# Editing a minibinder against bacterial single-stranded DNA-binding protein

The starting design is a 63-residue minibinder with two helices, and it has no well-defined position on its target, a bacterial single-stranded DNA-binding protein. All structures and binding effects described here are model predictions, so experiments might tell a different story.

Target sequence: MNFNKVVLVGRVATDPEMRSTPAGQSVCTFRLATNRIWTEKDSGQKKEKTEYHNIVLWRRLAEIASQFLTKGSLVLIEGRLETKSWQDSSGNRRFRTEVVGQIMQLGPRAAGKTPPSPKEKEAPQEDIPIIEEKSEIEEKPEEEINIKDIPF

Starting binder: HFSTREARRIHRLLMRALRRAIRETEARVEDGDDDARDILLMLRHYKAFEERKFRREMRRRAQ

Predicted structure:
Amino acid sequence: MNFNKVVLVGRVATDPEMRSTPAGQSVCTFRLATNRIWTEKDSGQKKEKTEYHNIVLWRRLAEIASQFLTKGSLVLIEGRLETKSWQDSSGNRRFRTEVVGQIMQLGPRAAGKTPPSPKEKEAPQEDIPIIEEKSEIEEKPEEEINIKDIPF
Amino acid sequence: HFSTREARRIHRLLMRALRRAIRETEARVEDGDDDARDILLMLRHYKAFEERKFRREMRRRAQ
Repeated sequence: MNFNKVVLVGRVATDPEMRSTPAGQSVCTFRLATNRIWTEKDSGQKKEKTEYHNIVLWRRLAEIASQFLTKGSLVLIEGRLETKSWQDSSGNRRFRTEVVGQIMQLGPRAAGKTPPSPKEKEAPQEDIPIIEEKSEIEEKPEEEINIKDIPF
Repeated sequence: HFSTREARRIHRLLMRALRRAIRETEARVEDGDDDARDILLMLRHYKAFEERKFRREMRRRAQ
């Protein structure tokens, strides 16, 4: 038993590239930029570092990403880490860590091309879709319907 | 699949991490970071989604 979960919110750094595998499955890849901002303890200066993440989306998530995401788009990705390895043409062992997406949430502007009304605050923003990648084994993609609060 | 006890522990850890991220993002909005407004909205929406997903799972296990 193990746990492998990553949640990232950032901006698309490269235009999504859509491909099909030989088996006919859709795959979409892009890089996601996240910024880390902190204040240095000794100097009091704000510092900033950008991290780039290799995102891989399959099937339905891939289709939606290719339709709605472009460079600069704000997106939330929940997924798992996977590290691929191979030998390059020079015989060197190479590694690449990817985030394989399981859930994607489009930013407000990408979600419907129409911004939500600023006067509607009583419920969560329901016009921001969260898209879940269904595995081929998952037989019931039942969506959560209850909105009842859980006190935490 | 995790046991019910393990699932509750994982959920509490996830909620704790999301509340921390939300608080940090709220501070960025207060500091005038315009990008943080949209990030905050998305984090709150994701937290609500995870709360609903967990509640559905707990109901399923109670059957």

Each mutant is made from the working design, the best one so far, and compared with it.

1. What does Arg56 to Lys do in the binder's second helix? With the binder's position unsettled, the arginine has no reliable partner. Result: predicted binding is about the same, and Arg56 stays. The swap preserves the positive charge and leaves the placement uncertain.

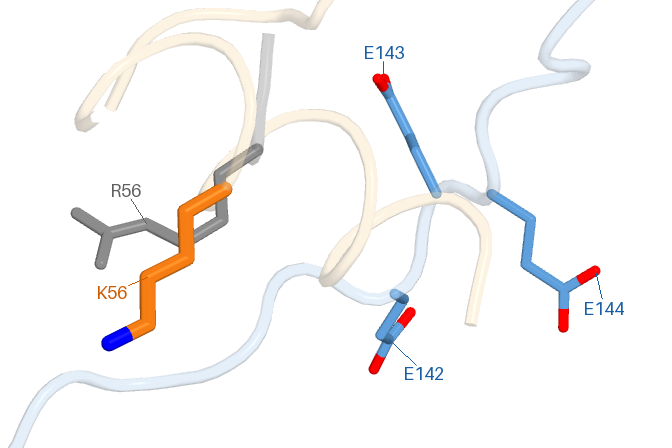
Arg56 to Lys with target Glu142, Glu143 and Glu144, showing the old side chain in gray, the new one in orange and target residues in blue. The close-ups each come from a single predicted structure, whose polar contacts are dashed; some don't hold up in repeat predictions, and the text doesn't count them.

2. What about Asp35 to Thr, early in the same helix? This aspartate has no dependable contacts either. Result: the modelled interface is essentially unchanged, and the edit is dropped. Removing this negative charge does not settle the binder.

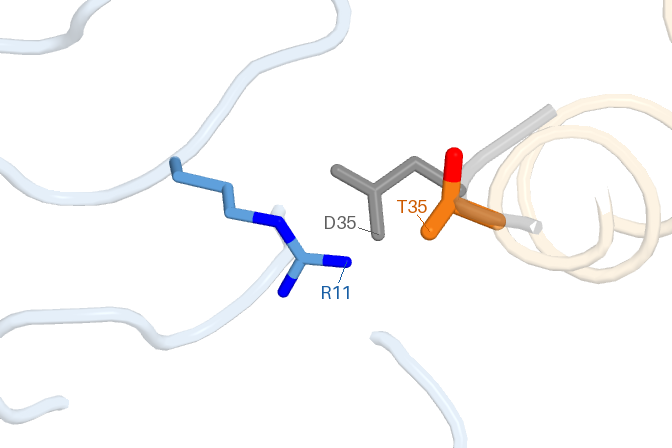
Asp35 to Thr, shown with target Arg11.

3. Does Arg59 to Leu make a difference? The arginine, late in the second helix, has no assignable partner. Result: predicted affinity holds roughly level, so Arg59 remains. The leucine finds no lasting contact with the target.

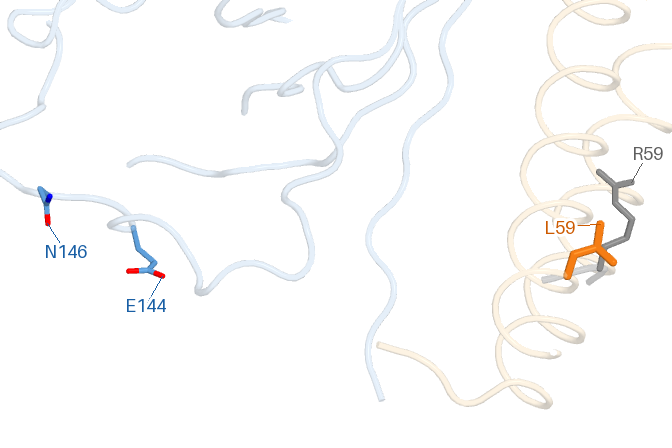
Arg59 to Leu, with target Glu144 and Asn146.

4. How does the first helix take Arg19 to Pro? What the arginine touches is again uncertain. Result: the mutant about ties by the score and is set aside. Proline tends to disrupt helices, but with neither version clearly docked, there may be little interface to lose.

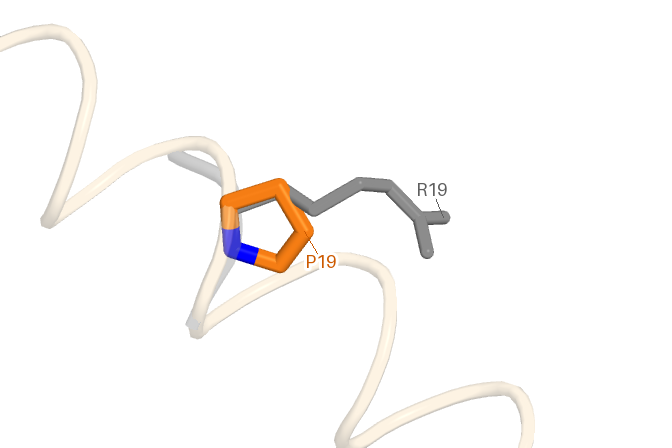
Arg19 to Pro, with the old binder laid onto the new pose and no target residue near enough to draw.

5. What follows from His45 to Asn, midway along the second helix? The histidine has no established contacts. Result: the modelled interface improves, and this becomes the working design. The binder now has a defined position, with Asn45 resting against target Gln105 and hydrogen bonding to both that residue and the backbone of target Ile128. A compact amide can donate and accept hydrogen bonds, which probably helps anchor the helix here.

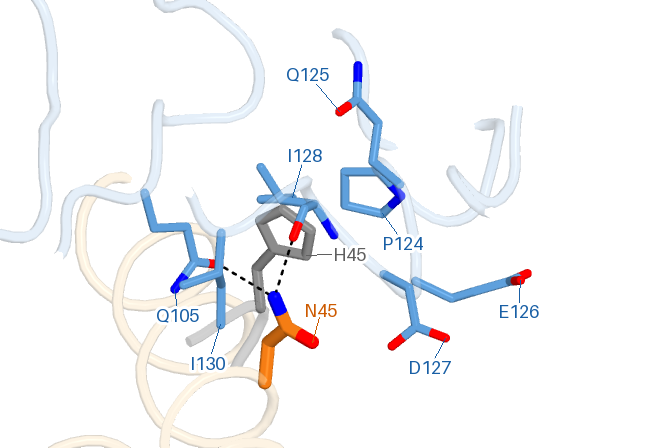
His45 to Asn, with target residues including Gln105, Ile128 and Ile130.

6. What happens when Asp38 to Asn, Met42 to Asp and Tyr46 to Phe come together in the second helix? Asp38 lies against target Pro108. Met42 nestles among target Leu74, Val75, Leu76, Gln105, Gly107 and Pro108, with a backbone hydrogen bond to Gln105. Tyr46 touches target Val7, Leu76 and Glu78, hydrogen bonding to the last. Result: predicted binding is far weaker, and all three edits are discarded. The binder loses its defined position. Putting a charge in methionine's largely hydrophobic site is a plausible cause, though this mutant cannot separate the edits.

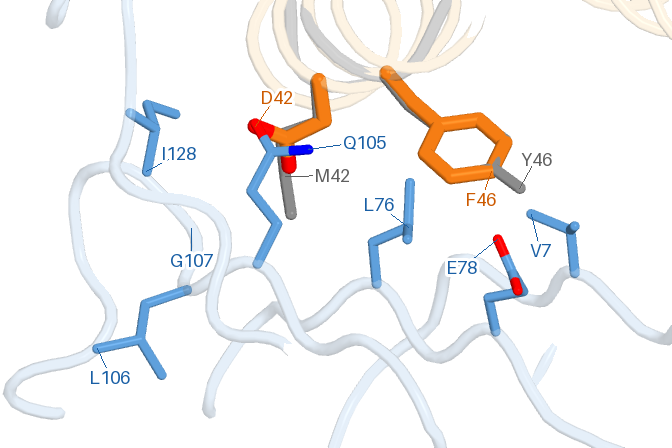
Met42 to Asp and Tyr46 to Phe, laid onto the earlier design's pose, with target residues including Val7, Leu76, Glu78 and Gln105.

7. How does Met42 to Arg fare alone? It replaces the side chain lying among target Leu74, Leu76 and their neighbours with another long, flexible one. Result: the modelled interface deteriorates sharply, so Met42 stays. The binder no longer docks reliably. Length is apparently not enough, and this patch probably needs a nonpolar partner, which also fits the aspartate mutant.

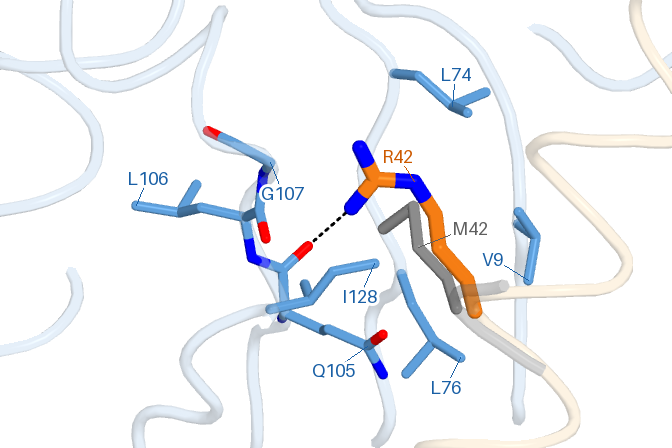
Met42 to Arg, with target residues including Val9, Leu74, Leu76 and Gln105.

8. What does Tyr46 to Asn change? The tyrosine covers target Val7 and Leu76 and hydrogen bonds to target Glu78. Result: predicted affinity is lower, and the edit is rejected. The binder's placement becomes uncertain. Asparagine can form hydrogen bonds, but is probably too short and polar to replace the ring.

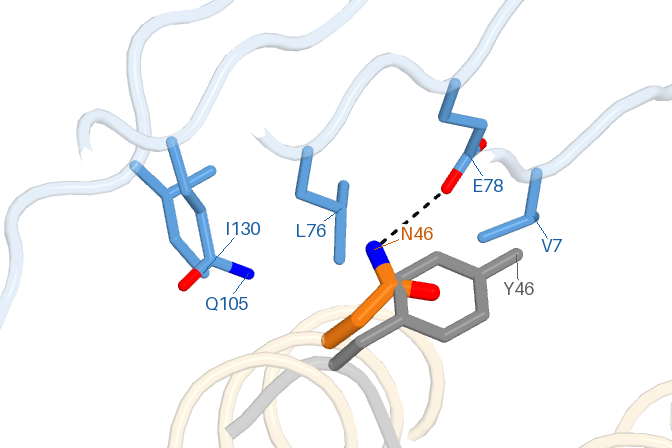
Tyr46 to Asn, with target residues including Val7, Leu76 and Glu78.

9. And Tyr46 to Trp? A larger aromatic replaces the ring that meets target Val7, Leu76 and Glu78. Result: this mutant is inferior by the score, and Tyr46 is retained. Again no clear docking emerges. Together, the substitutions suggest that the site suits tyrosine's particular combination of ring size and hydroxyl group.

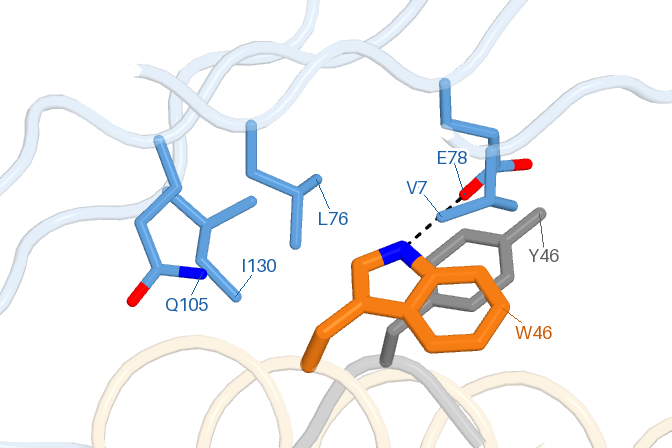
Tyr46 to Trp, with target residues including Val7, Leu76 and Glu78.

10. What is the effect of Glu50 to Val, one helical turn further along? The binder's glutamate sits close to target Glu78, which is also negative. Result: the modelled interaction gets much stronger, and Val50 enters the working design. Valine makes no persistent target contact, so the gain most likely comes from relieving charge repulsion.

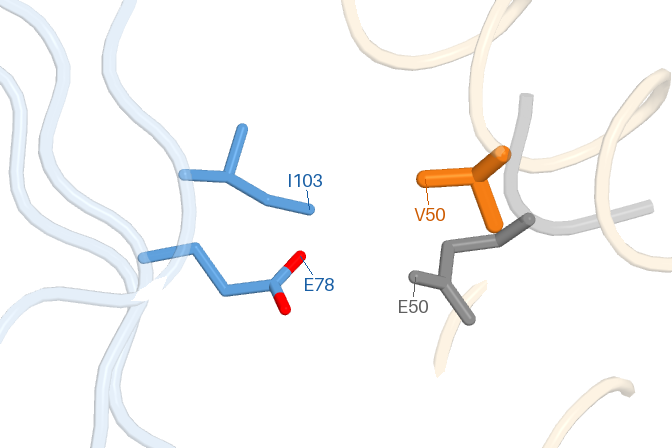
Glu50 to Val, with target Glu78 and Ile103.

11. Does Asp31 to Glu matter? This first-helix aspartate has no regular partner on the target. Result: predicted binding hardly moves, and Asp31 stays. The longer side chain carries the same charge and likewise fails to engage the target.

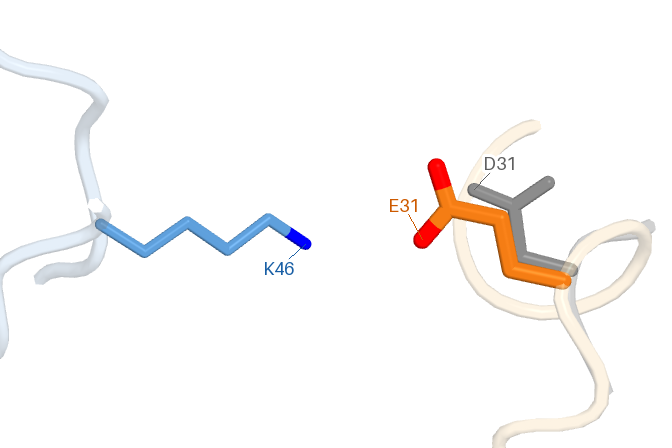
Asp31 to Glu, shown with target Lys46.

12. How do Ala7 to Leu, Asp35 to Thr and Glu51 to Gln work together? In the working design, Asp35 forms a salt bridge with target Arg11, while Ala7 in the first helix and Glu51 in the second have no stable target contacts. Result: the modelled interaction gets weaker, and none is kept. Thr35 only grazes Arg11, and Leu7 and Gln51 gain no partners. The lost salt bridge may contribute. The same threonine edit was neutral earlier, but the binder then had no settled position.

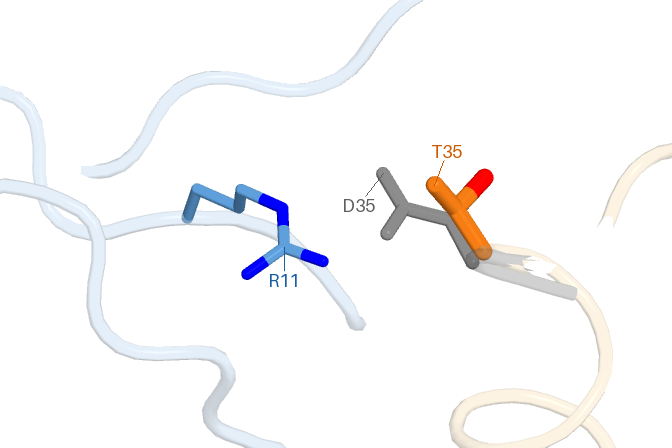
Asp35 to Thr, with target Arg11.

13. What if Asp35 to Thr and Glu51 to Gln come with Phe49 to Met instead? Phe49, in the second helix, presses against target Ile103 and Ile130; Asp35 pairs with target Arg11, and Glu51 has no partner. Result: predicted affinity is lower, leaving the working design as it is. Met49 keeps Ile130 but loses Ile103, and Thr35 again just brushes Arg11. Reduced hydrophobic coverage and the missing charge pair could both matter, but neither is isolated.

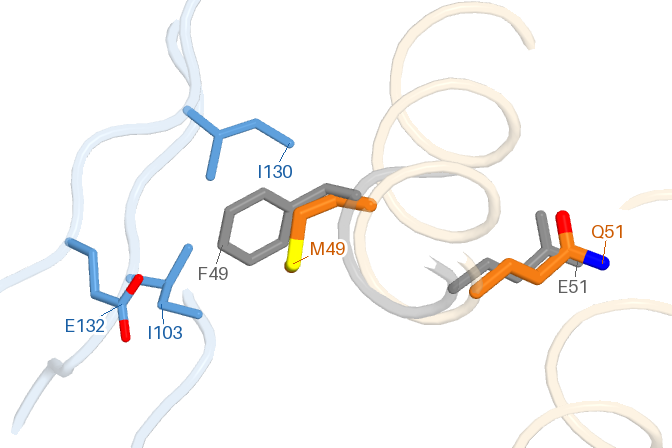
Phe49 to Met and Glu51 to Gln, with target Ile103, Ile130 and Glu132.

14. What comes of Asp34 to Glu? This second-helix aspartate makes no sustained contact with the target. Result: the two designs are comparable by the score, so Asp34 remains. Glutamate makes none either, consistent with a position outside the interface.

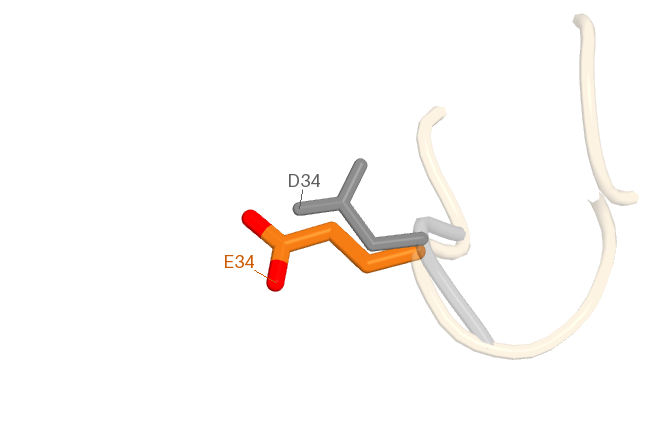
Asp34 to Glu, with the old binder laid onto the new pose and no target residue close enough to show.

15. How does the combination of Phe2 to Tyr, Asp35 to Ser and Val50 to Lys fare? Phe2, in a loop at the binder's start, rests on target Met1, Asn2 and Phe3. Asp35 pairs with target Arg11, and Val50 has no lasting partner. Result: predicted binding is stronger, and all three edits carry forward. Lys50 forms a salt bridge with target Glu78. Tyr2 keeps contact with target Met1 and hydrogen bonds to the backbone of target Asn2, while binder Ile10 now also meets Met1. Ser35 gives up the Arg11 bridge. The new interactions seem to outweigh that loss, though no single edit can take the credit.

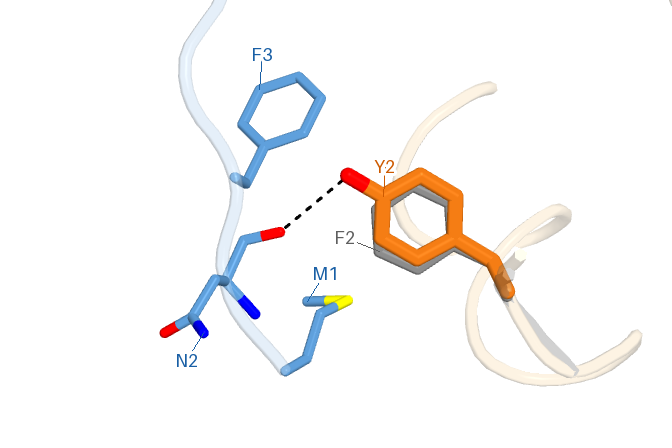
Phe2 to Tyr, with the old binder laid onto the new pose, beside target Met1, Asn2 and Phe3.

16. What do Tyr2 to Ile, Lys50 to Glu and Lys53 to Leu do together? Tyr2 engages target Met1 and Asn2, while the second-helix lysines form salt bridges with target Glu78 and Glu132, respectively. Result: the modelled interface deteriorates greatly, and the edits are dropped. Ile2 only skims Met1 and Asn2, Glu50 puts a negative charge back beside Glu78, and Leu53 has no steady partner. Binder Phe49 gains a contact with Glu132. Renewed repulsion fits the earlier results at position 50, but the other losses may contribute too.

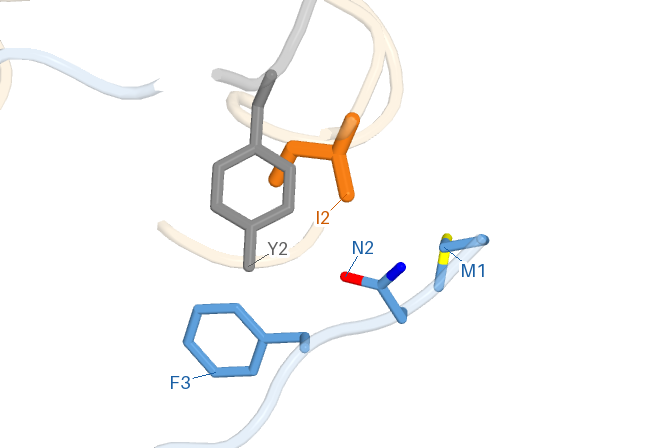
Tyr2 to Ile, with target Met1, Asn2 and Phe3.

The best design overall is mutant 15, which differs from the start by Phe2 to Tyr, Asp35 to Ser, His45 to Asn and Glu50 to Lys. Its predicted binding is far stronger than the starting design's, and its interface is modelled with confidence.

Final binder: HYSTREARRIHRLLMRALRRAIRETEARVEDGDDSARDILLMLRNYKAFKERKFRREMRRRAQ

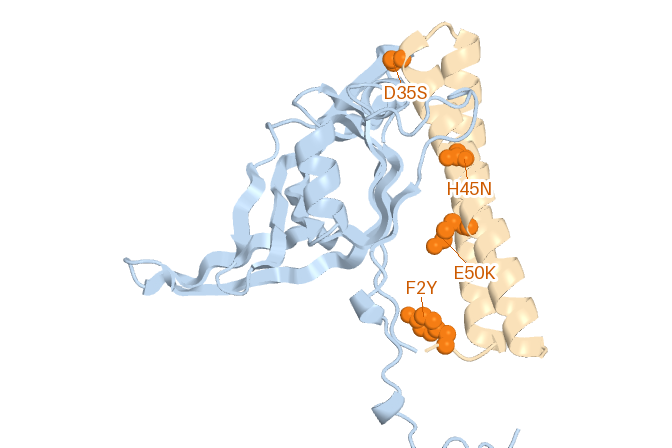
The final complex, with the target in pale blue, the binder in pale orange and side chains that differ from the start as orange spheres.

The predictions favor a binder that lays one face of its second helix across a largely hydrophobic target surface. At the centre, they favor nonpolar Met42 against target Leu74 and Leu76, a small amide at Asn45 for target Gln105 and the Ile128 backbone, and Tyr46 for target Val7, Leu76 and Glu78. Binder Ile39, Leu41 and Phe49 extend the hydrophobic contact, while Tyr2 and Ile10 meet the target's N-terminus, though none of these is tested alone.

Beside that core, the predictions favor removing the negative charge at binder position 50, and the best design has lysines at 50 and 53 facing target Glu78 and Glu132. They argue against a charge at position 42, a much smaller or bulkier side chain at 46, and an acid next to target Glu78.